Designing a minibinder against a DUF1540 protein

The target is a DUF1540 domain-containing protein from Clostridioides mangenotii.

Target sequence: MSKINCNVTNCSYYDNNLCYAEKIYISGKSAKNSEGTNCSSFLEKEHYSRLTNNTNNGQTDLVCNVSYCEYNGEGDTCKLQNIQVEPKTEKPIMYSETYCGSYESRM

Starting binder: GDDEEEIDEEVEKFLKKIKKQMPKEKRDELEKYAKKFLKMIKKADLKSQSDYQEAATKFADKNDDVDDEITTGLIQVAPVYYALVKKAKAKKSQ

This is the structural model for those sequences.
């Protein structure tokens, strides 16, 4: 379980700079930088409503397959206790417009 | 029923949005695998967001031809389907 800090304010799971999803996926297996990653769990709040009622005390299960990130561990895990999810645009409409800001290249 | 048809229509709209973000050669692949995946989860009585997203990963792992782009799309389709089903159940409770 990880603490997911998030600036994607129009996501269904966003509230008060935190993610309230039960589980999220960070994708971008071959990403060479942070902006090549994405939060595949992003849902646009305007279309899918607010979904913040399933928290585990602000803890979220994080699955991350970003192989080139130095914090990527065995079994698609993340070694960080906290990550930061960022928008690429002012108001993302697709998962591809989000990214993991905590990415650090292992190369 | 009418709820199932509405859900199918909304899922198709969402898939079109994903396809536009993909190269042409990936669009047919996504459609093929999304169709199979959705058929599978409609039969399954999954209960939570994480169950639907886990089902997407397990489906992708069983299919050798599914790459990261297709897997990402399936992981995205799963919570959309869950949210629509949850919405439909809330209407029925009224």
């Amino acid at each position: 379980m990880s603490k997911i800090n998030c600036n994607v304010t129009n996501c269904s799971y966003y509230d008060n700079n935190l993610c309230y999803a039960e589980k999220i996926y960070i994708s971008g297996k071959s990403a060479k930088n942070s902006e090549g990653t994405n939060c595949s769990s992003f849902l646009e709040k305007e279309h899918y409503s607010r979904l913040t009622n399933n928290t585990n005390n602000g803890q979220t299960d994080l699955v991350c397959n970003v192989s080139y990130c130095e914090y990527n561990g065995e079994g698609d895990t993340c070694k960080l206790q906290n990550i930061q999810v960022e928008p690429k645009t002012e108001k993302p409409i697709m998962y591809s417009e989000t990214y993991c800001g905590s990415y650090e290249s292992r190369m | 029923g009418d709820d199932e048809e509405e859900i199918d229509e909304e899922v198709e709209k969402f898939l079109k949005k994903i396809k536009k973000q993909m190269p042409k050669e990936k669009r047919d692949e996504l459609e093929k695998y999304a169709k199979k995946f959705l058929k599978m989860i409609k039969k399954a009585d999954l209960k939570s967001q994480s169950d639907y997203q886990e089902a997407a990963t397990k489906f992708a792992d069983k299919n050798d031809d599914v790459d990261d782009e297709i897997t990402t799309g399936l992981i995205q389709v799963a919570p959309v389907y869950y949210a629509l089903v949850k919405k439909a159940k809330a209407k029925k409770s009224q």

Every structure and every effect on binding described here is computed, not measured.

1. In what direction, if any, would swapping the binder's Lys86 to Arg move predicted binding? This lysine, on helix 4, only grazes the target's Asn53. In neither direction, so the starting design remains the running best. Arginine lies against the target's Leu51 and hydrogen bonds to its Asn53, but these peripheral contacts appear to add little.

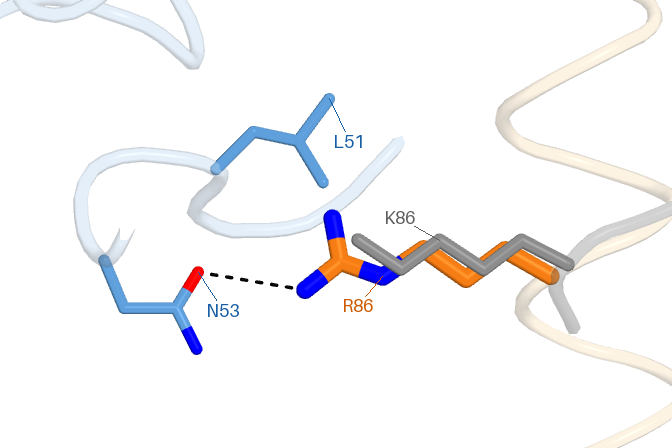
Lys86 to Arg beside the target's Leu51 and Asn53, with the old side chain gray, the new one orange and target residues blue. Each close-up shows one of several predicted models, with close polar atoms joined by dashes; some don't hold up in repeat predictions, and the text doesn't count them.

2. What is the expected outcome of Ile18 to Arg together with Gln49 to Ala? Ile18, on helix 1, brushes the target's Met94 and Tyr95, while Gln49, on helix 3, rests on the target's Tyr13 and hydrogen bonds to its Lys23 backbone. Binding is likely impaired, and both swaps are dropped. The model cannot place this binder reliably. Alanine cannot make glutamine's side-chain bond, and arginine puts charge in a nonpolar position, so either could be responsible.

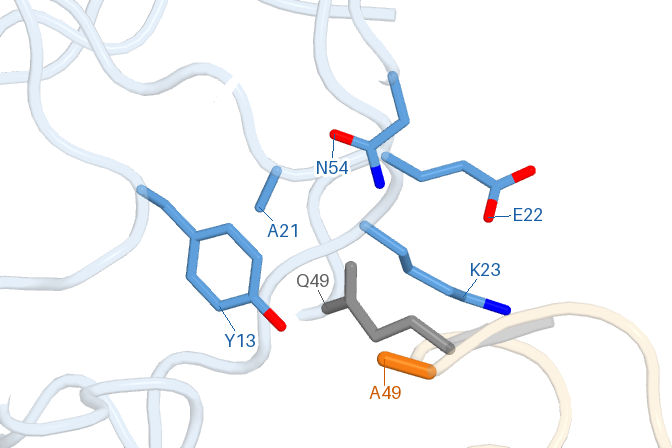
Gln49 to Ala, laid onto the earlier design's pose, near the target's Tyr13, Glu22 and Lys23.

3. Is predicted binding better after Ile75 to Phe and Val80 to Phe? These helix 4 residues sit against the target's Tyr25 and Tyr48, respectively. No, it is worse, and neither is kept. No dependable binding arrangement emerges. One or both rings may be too bulky for spaces that smaller aliphatic side chains already fill.

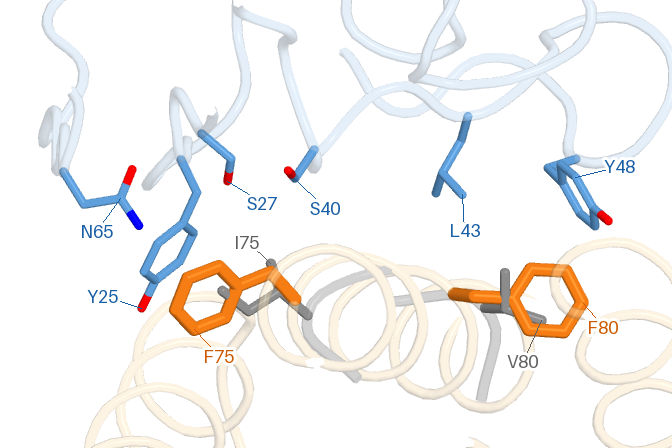
Ile75 to Phe and Val80 to Phe, with the target's Tyr25, Leu43 and Tyr48.

4. Which way would Thr72 to Trp move predicted binding? The threonine, on helix 4, leans on the target's Tyr95. Downward, so the starting design stands. The binder's placement becomes uncertain, perhaps because the broad, rigid indole cannot fit against this largely polar patch.

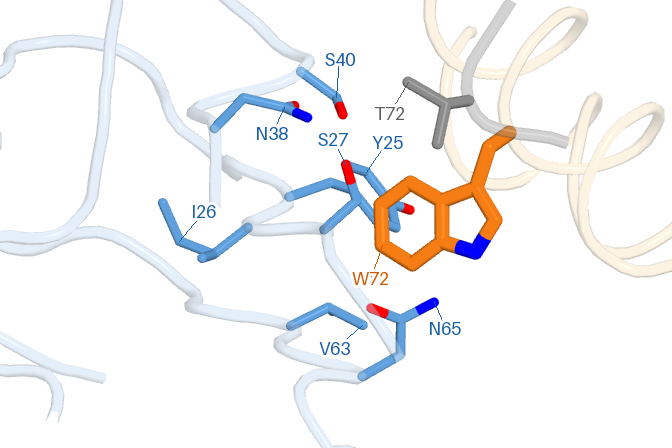
Thr72 to Trp among the target's Ser27, Asn38, Ser40 and Asn65.

5. How is Gln21 to Met expected to compare with the running best? Gln21, on helix 1, makes glancing contact with the target's Met94 and Ser96. Binding is likely improved, and this becomes the running best. Methionine touches the same residues lightly and also reaches the target's Tyr95, while the binder's Ser50 slips off the target's Lys23. A flexible nonpolar chain plausibly suits the methionine and tyrosine of this loop, though such faint contacts explain the gain only partly.

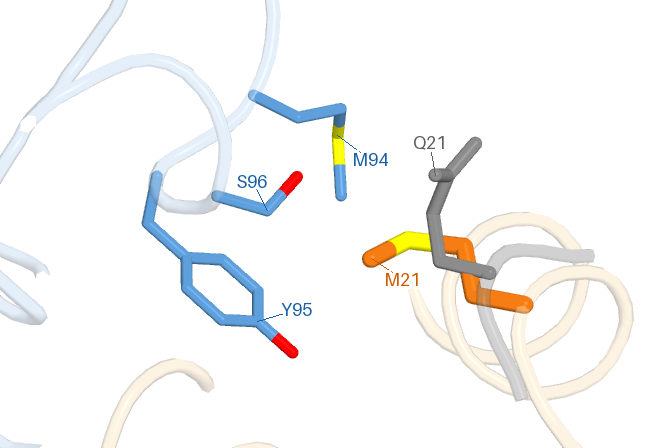
Gln21 to Met beside the target's Met94, Tyr95 and Ser96.

6. Do Phe14 to Arg and Thr72 to Glu give better predicted binding? Phe14, on helix 1, lies on the target's Met94, and Thr72 now meets its Ser27 and Tyr95. Yes, and both join the running best. Arg14 stays on Met94. Glu72 keeps the Ser27 contact and hydrogen bonds to the target's Asn65 and the backbone of its Gly28 and Lys29, while the binder's Asp68 gives up its own bond to Lys29. The binder's Met21 settles onto Met94, and its Glu54 onto the target's Lys23. A slender hydrogen-bond acceptor may suit position 72 where tryptophan does not, but neither swap can be credited alone.

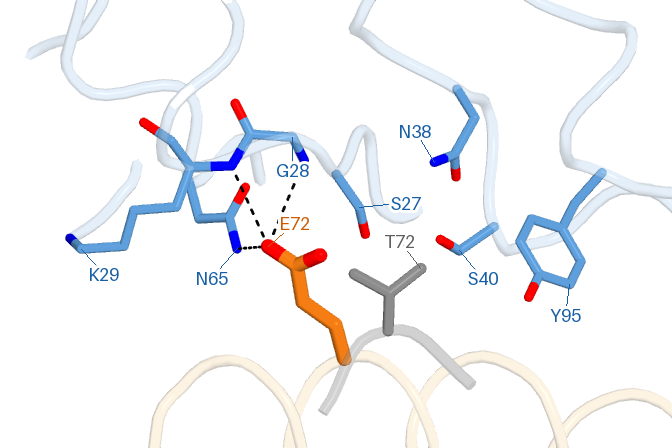
Thr72 to Glu with the target's Ser27, Gly28, Lys29 and Asn65.

7. Where would Val80 to Phe with Lys86 to Glu take predicted binding? Val80 rests on the target's Tyr48, and Lys86 has no lasting partner on the target. Sharply downward, and both are discarded. Phe80 meets the target's Leu43 as well as Tyr48, and Glu86 finds no partner. On helix 3, the binder's Gln53 and Glu54 stop nestling against the target's Lys23, and Glu54's salt bridge to it breaks. The ring, also present in trial 3, may wedge the binder out of position, although the charge reversal could contribute.

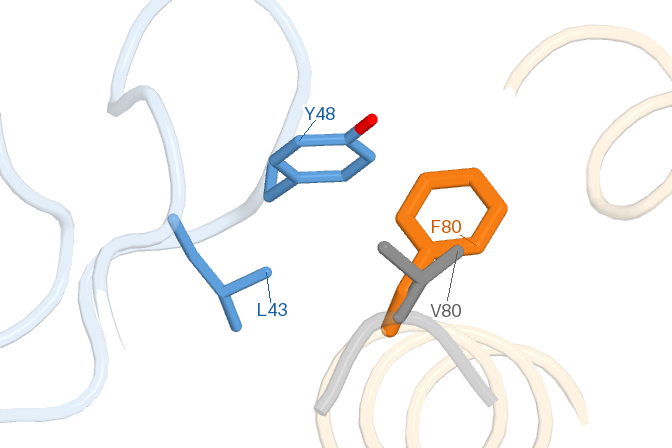
Val80 to Phe against the target's Leu43 and Tyr48.

8. What outcome is expected from Glu10 to Ser plus Glu54 to Trp? Glu10, on helix 1, hydrogen bonds to the target's His47, and Glu54 lies along its Lys23 in a salt bridge. Binding is likely much impaired, so the running best is unchanged. The model finds no convincing complex. Tryptophan cannot pair with lysine's charge as glutamate does and adds considerable bulk, but the shortening at position 10 cannot be ruled out.

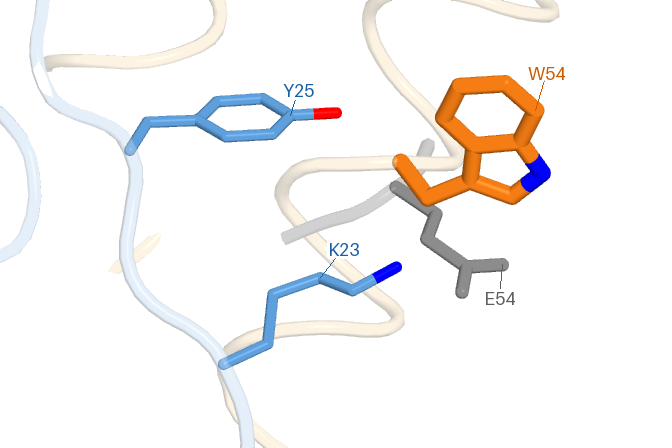
Glu54 to Trp, laid onto the earlier design's pose, beside the target's Lys23 and Tyr25.

9. Is binding predicted to be better after Asp68 to Tyr and Gln76 to Leu? On helix 4, Asp68 touches the target's Lys29, and Gln76 both presses against and hydrogen bonds to the target's Ser40 and Tyr95. No, it is far worse, and neither swap stays. The binder has no well-defined position on the target. Leucine's side chain cannot hydrogen bond and may leave polar target groups covered but unpaired, though this trial cannot separate that from the tyrosine's effect.

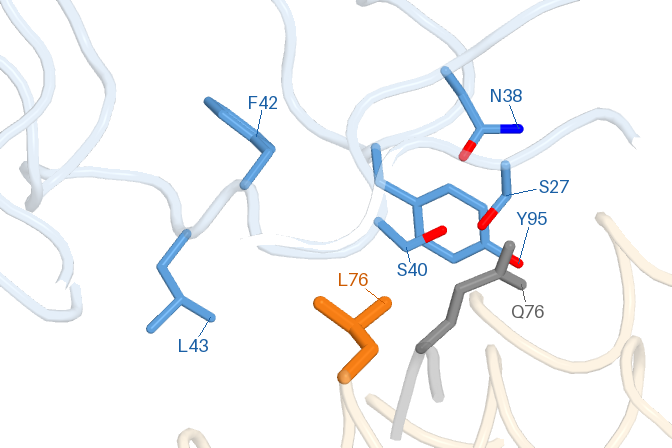
Gln76 to Leu among the target's Ser40, Phe42 and Tyr95.

10. In what direction, if any, would Ile75 to Ala shift predicted binding? Isoleucine sits against the target's Tyr25. Downward, so isoleucine stays. Alanine still reaches the ring, but a methyl group presumably covers less of it. Taken with trial 3, this suggests that a medium-sized aliphatic side chain fits best.

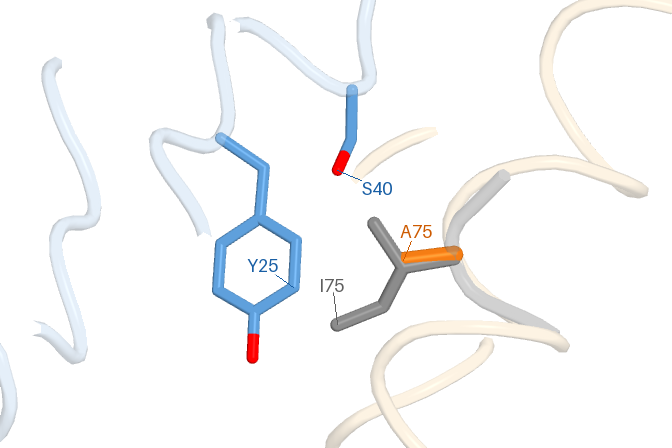
Ile75 to Ala beside the target's Tyr25 and Ser40.

11. How should Val80 to Thr fare against the running best? Valine's partner is the target's Tyr48. Binding is likely impaired, and valine is retained. Threonine keeps that contact, while the binder's Ser50 regains the target's Lys23 and its Gln49 no longer lies against the target's Glu22. Threonine is nearly the same shape as valine, so the probable cost is a hydroxyl group in a nonpolar spot.

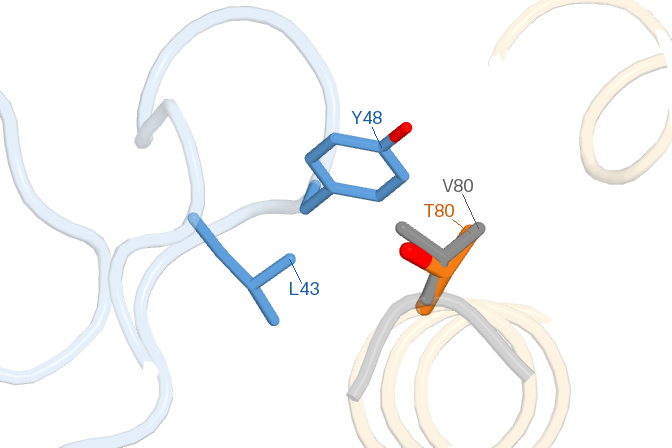
Val80 to Thr beside the target's Leu43 and Tyr48.

12. Does predicted binding improve with Asp68 to Tyr and Gln76 to Glu? As before, Asp68 touches the target's Lys29, and Gln76 hydrogen bonds to its Ser40 and Tyr95. No, it is about the same, and the running best holds. Tyr68 still meets Lys29. Glu76 stays against both partners but hydrogen bonds only to Ser40. Since the tyrosine is tolerated here, leucine is the likelier cause of the drop in trial 9, implying that position 76 needs a polar group.

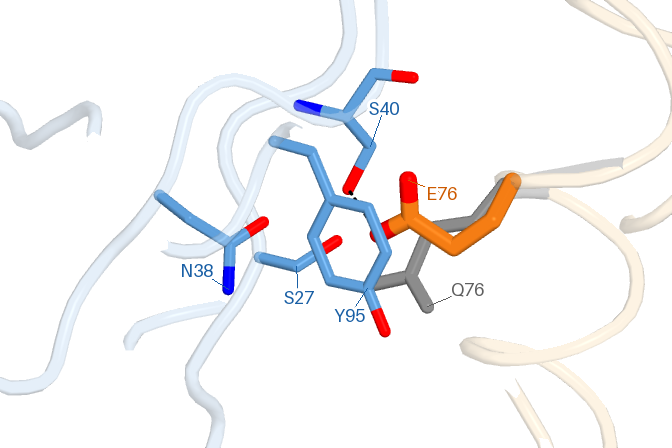
Gln76 to Glu with the target's Ser40 and Tyr95.

13. Which way would Gln49 to Glu and Pro79 to Leu move predicted binding? Gln49 lies on the target's Tyr13 and Glu22 and hydrogen bonds to the backbone of its Glu22 and Lys23. Pro79, in helix 4, touches the target's Leu43. Strongly upward, making this the running best. Glu49 adds contact with the target's Ala21 and keeps a bond to the Glu22 backbone, despite the like charge nearby. Leu79 spans the target's Ser41 and Leu43. The binder's Arg14 and Gln53 gain hydrogen bonds to the target's backbone at Ile93 and Lys23, respectively, though its Glu54 comes close to the target's negative Asp61. Leucine may fill the space better and steady the helix by restoring the backbone NH that proline lacks, but the gain belongs to the pair.

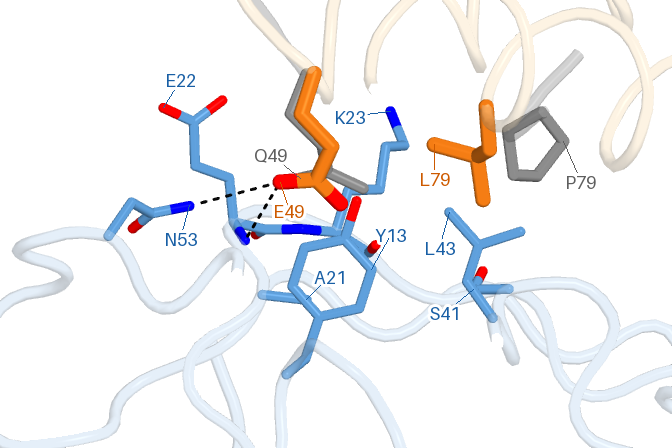
Gln49 to Glu and Pro79 to Leu, with the target's Tyr13, Ala21, Glu22, Ser41 and Leu43.

14. What is expected of Val80 to Ala with Tyr81 to Arg? Val80 rests on the target's Tyr48, while its neighbor Tyr81 makes no consistent contact with the target. Binding is likely comparable to the running best, so neither is adopted. Alanine still touches Tyr48, and arginine stays clear of the target. Alongside the phenylalanine and threonine results, this suggests that position 80 tolerates shrinking better than added bulk or polarity, though the binder now also carries Leu79 next door.

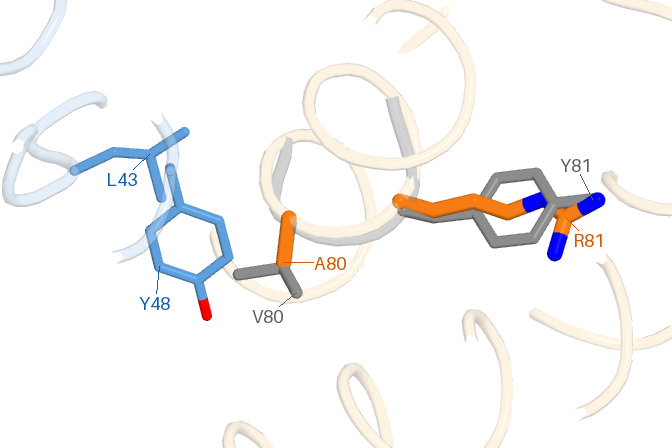
Val80 to Ala and Tyr81 to Arg near the target's Leu43 and Tyr48.

15. Is predicted binding better after Glu10 to His and Ala83 to Val? Glu10 hydrogen bonds to the target's His47, and Ala83, on helix 4, touches its Tyr48. No, it is essentially unchanged, and both are left behind. His10 loses steady contact, while Val83 stays on Tyr48. The binder's Glu49 and Lys87 gain hydrogen bonds to the target's Tyr13 and Ser49, and its Thr57 loses one to the target's Tyr25. Unless these changes offset its loss, the His47 bond seems dispensable, which points toward Trp54 as the trouble in trial 8.

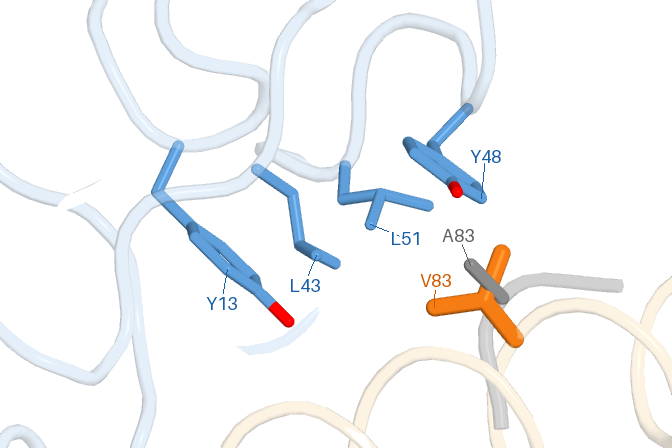
Ala83 to Val near the target's Leu43, Tyr48 and Leu51.

16. Would Thr57 to Glu move predicted binding up or down? This helix 3 threonine touches and hydrogen bonds to the target's Tyr25. Neither, so threonine stays. Glutamate remains against the ring but trades the hydrogen bond for a salt bridge with the target's Lys23. The exchange may simply be even, especially as the binder's Glu54 already pairs with that lysine in the running best.

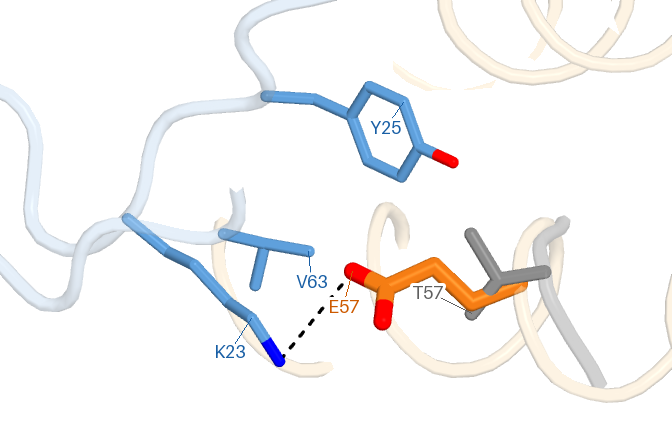
Thr57 to Glu beside the target's Lys23 and Tyr25.

17. How is Ser50 to Arg expected to compare with the running best? Ser50, on helix 3, lies against the target's Glu22 and Lys23 and hydrogen bonds to Glu22 through its own backbone. Binding is likely comparable, and the swap is not kept. Arginine preserves that bond, adds one to the Glu22 backbone and forms a salt bridge with the target's Asp61. It also brings positive charge near Lys23, which may cancel the benefit.

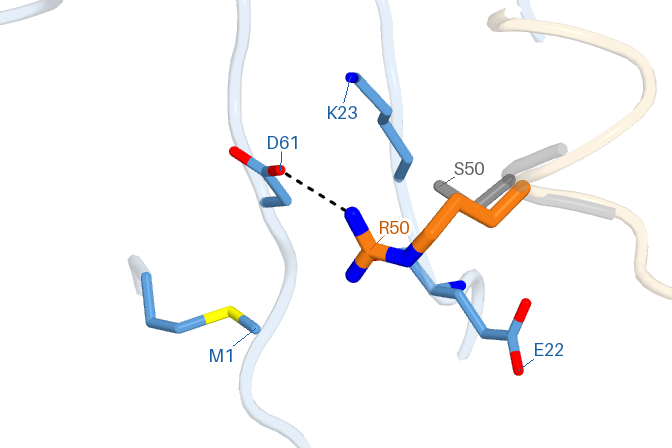
Ser50 to Arg among the target's Glu22, Lys23 and Asp61.

18. Do Lys17 to Met and Lys86 to Arg improve predicted binding? Lys17, on helix 1, lies along the target's Met94, and Lys86 skims its Leu51. No, it stays about level, and the running best is unchanged. Met17 keeps the Met94 contact, and Arg86 settles onto Leu51. Lysine's hydrocarbon stem probably already supplies what methionine offers, and arginine at 86 again seems to matter little.

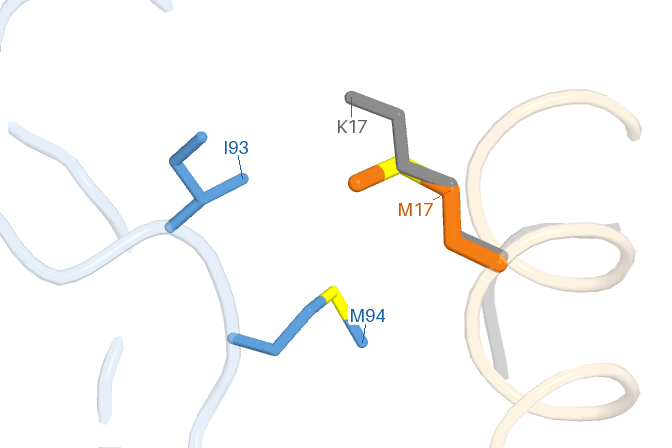
Lys17 to Met beside the target's Ile93 and Met94.

19. In what direction, if any, would Glu9 to Lys and Gln76 to Asn move predicted binding? Glu9, on helix 1, has no regular target partner. Gln76 touches the target's Tyr95 and now hydrogen bonds to the backbone of its Ser40 and Phe42. In neither direction, so these swaps are not adopted. Lys9 stays off the target, and Asn76 reproduces glutamine's contacts. A hydrogen-bonding tip seems to matter more at position 76 than exact length.

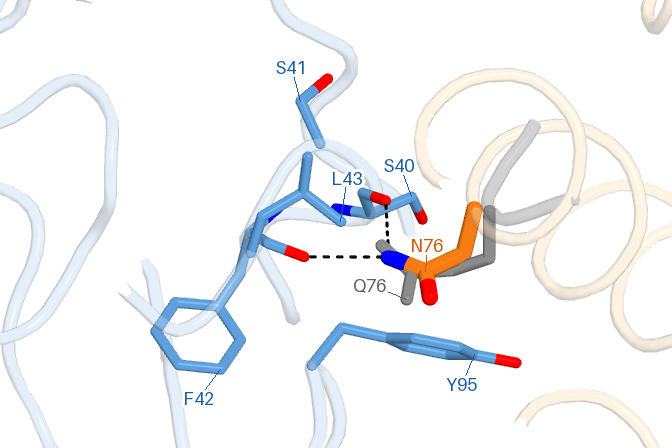
Gln76 to Asn with the target's Ser40, Phe42 and Tyr95.

The best design overall comes from trial 13. It carries Phe14 to Arg, Gln21 to Met, Gln49 to Glu, Thr72 to Glu and Pro79 to Leu, and is predicted to bind far better than the start, with a confidently modelled interface.

Final binder: GDDEEEIDEEVEKRLKKIKKMMPKEKRDELEKYAKKFLKMIKKADLKSESDYQEAATKFADKNDDVDDEITEGLIQVALVYYALVKKAKAKKSQ

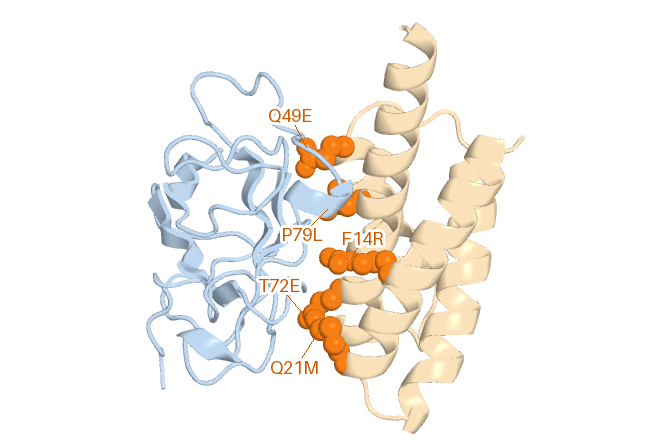
The whole final complex, with the target pale blue, the binder pale orange and side chains that differ from the start as orange spheres.

The predictions favor a binder whose helix 4 combines snug nonpolar contacts with polar ones. Position 75 does best with isoleucine against the target's Tyr25, and small nonpolar residues at 80 and 83 suit the target's Tyr48. Leucine at 79 covers the target's Ser41 and Leu43, though its gain is shared with Glu49. Position 76 wants a hydrogen-bonding side chain, such as glutamine, asparagine or glutamate, beside the target's Ser40. The favored glutamate at 72, introduced with Arg14, ends up against the target's Ser27 and Tyr95, bonded to its Asn38.

On helix 3, the predictions favor polar residues along the target's stretch from Ala21 to Tyr25: Glu49 and Gln53 bond to its backbone, and Glu54 pairs with its Lys23. On helix 1, long flexible side chains at 14, 17 and 21 cover the target's Met94, with Met21 the only swap that helps when tried alone.

The predictions disfavor tryptophan at 72, alanine at 75 and threonine at 80. On evidence from paired swaps, they also argue against large rings at 54, 75 and 80 and leucine at 76. Extra salt bridges from 50 or 57, and extra contacts from 86, bring no predicted gain.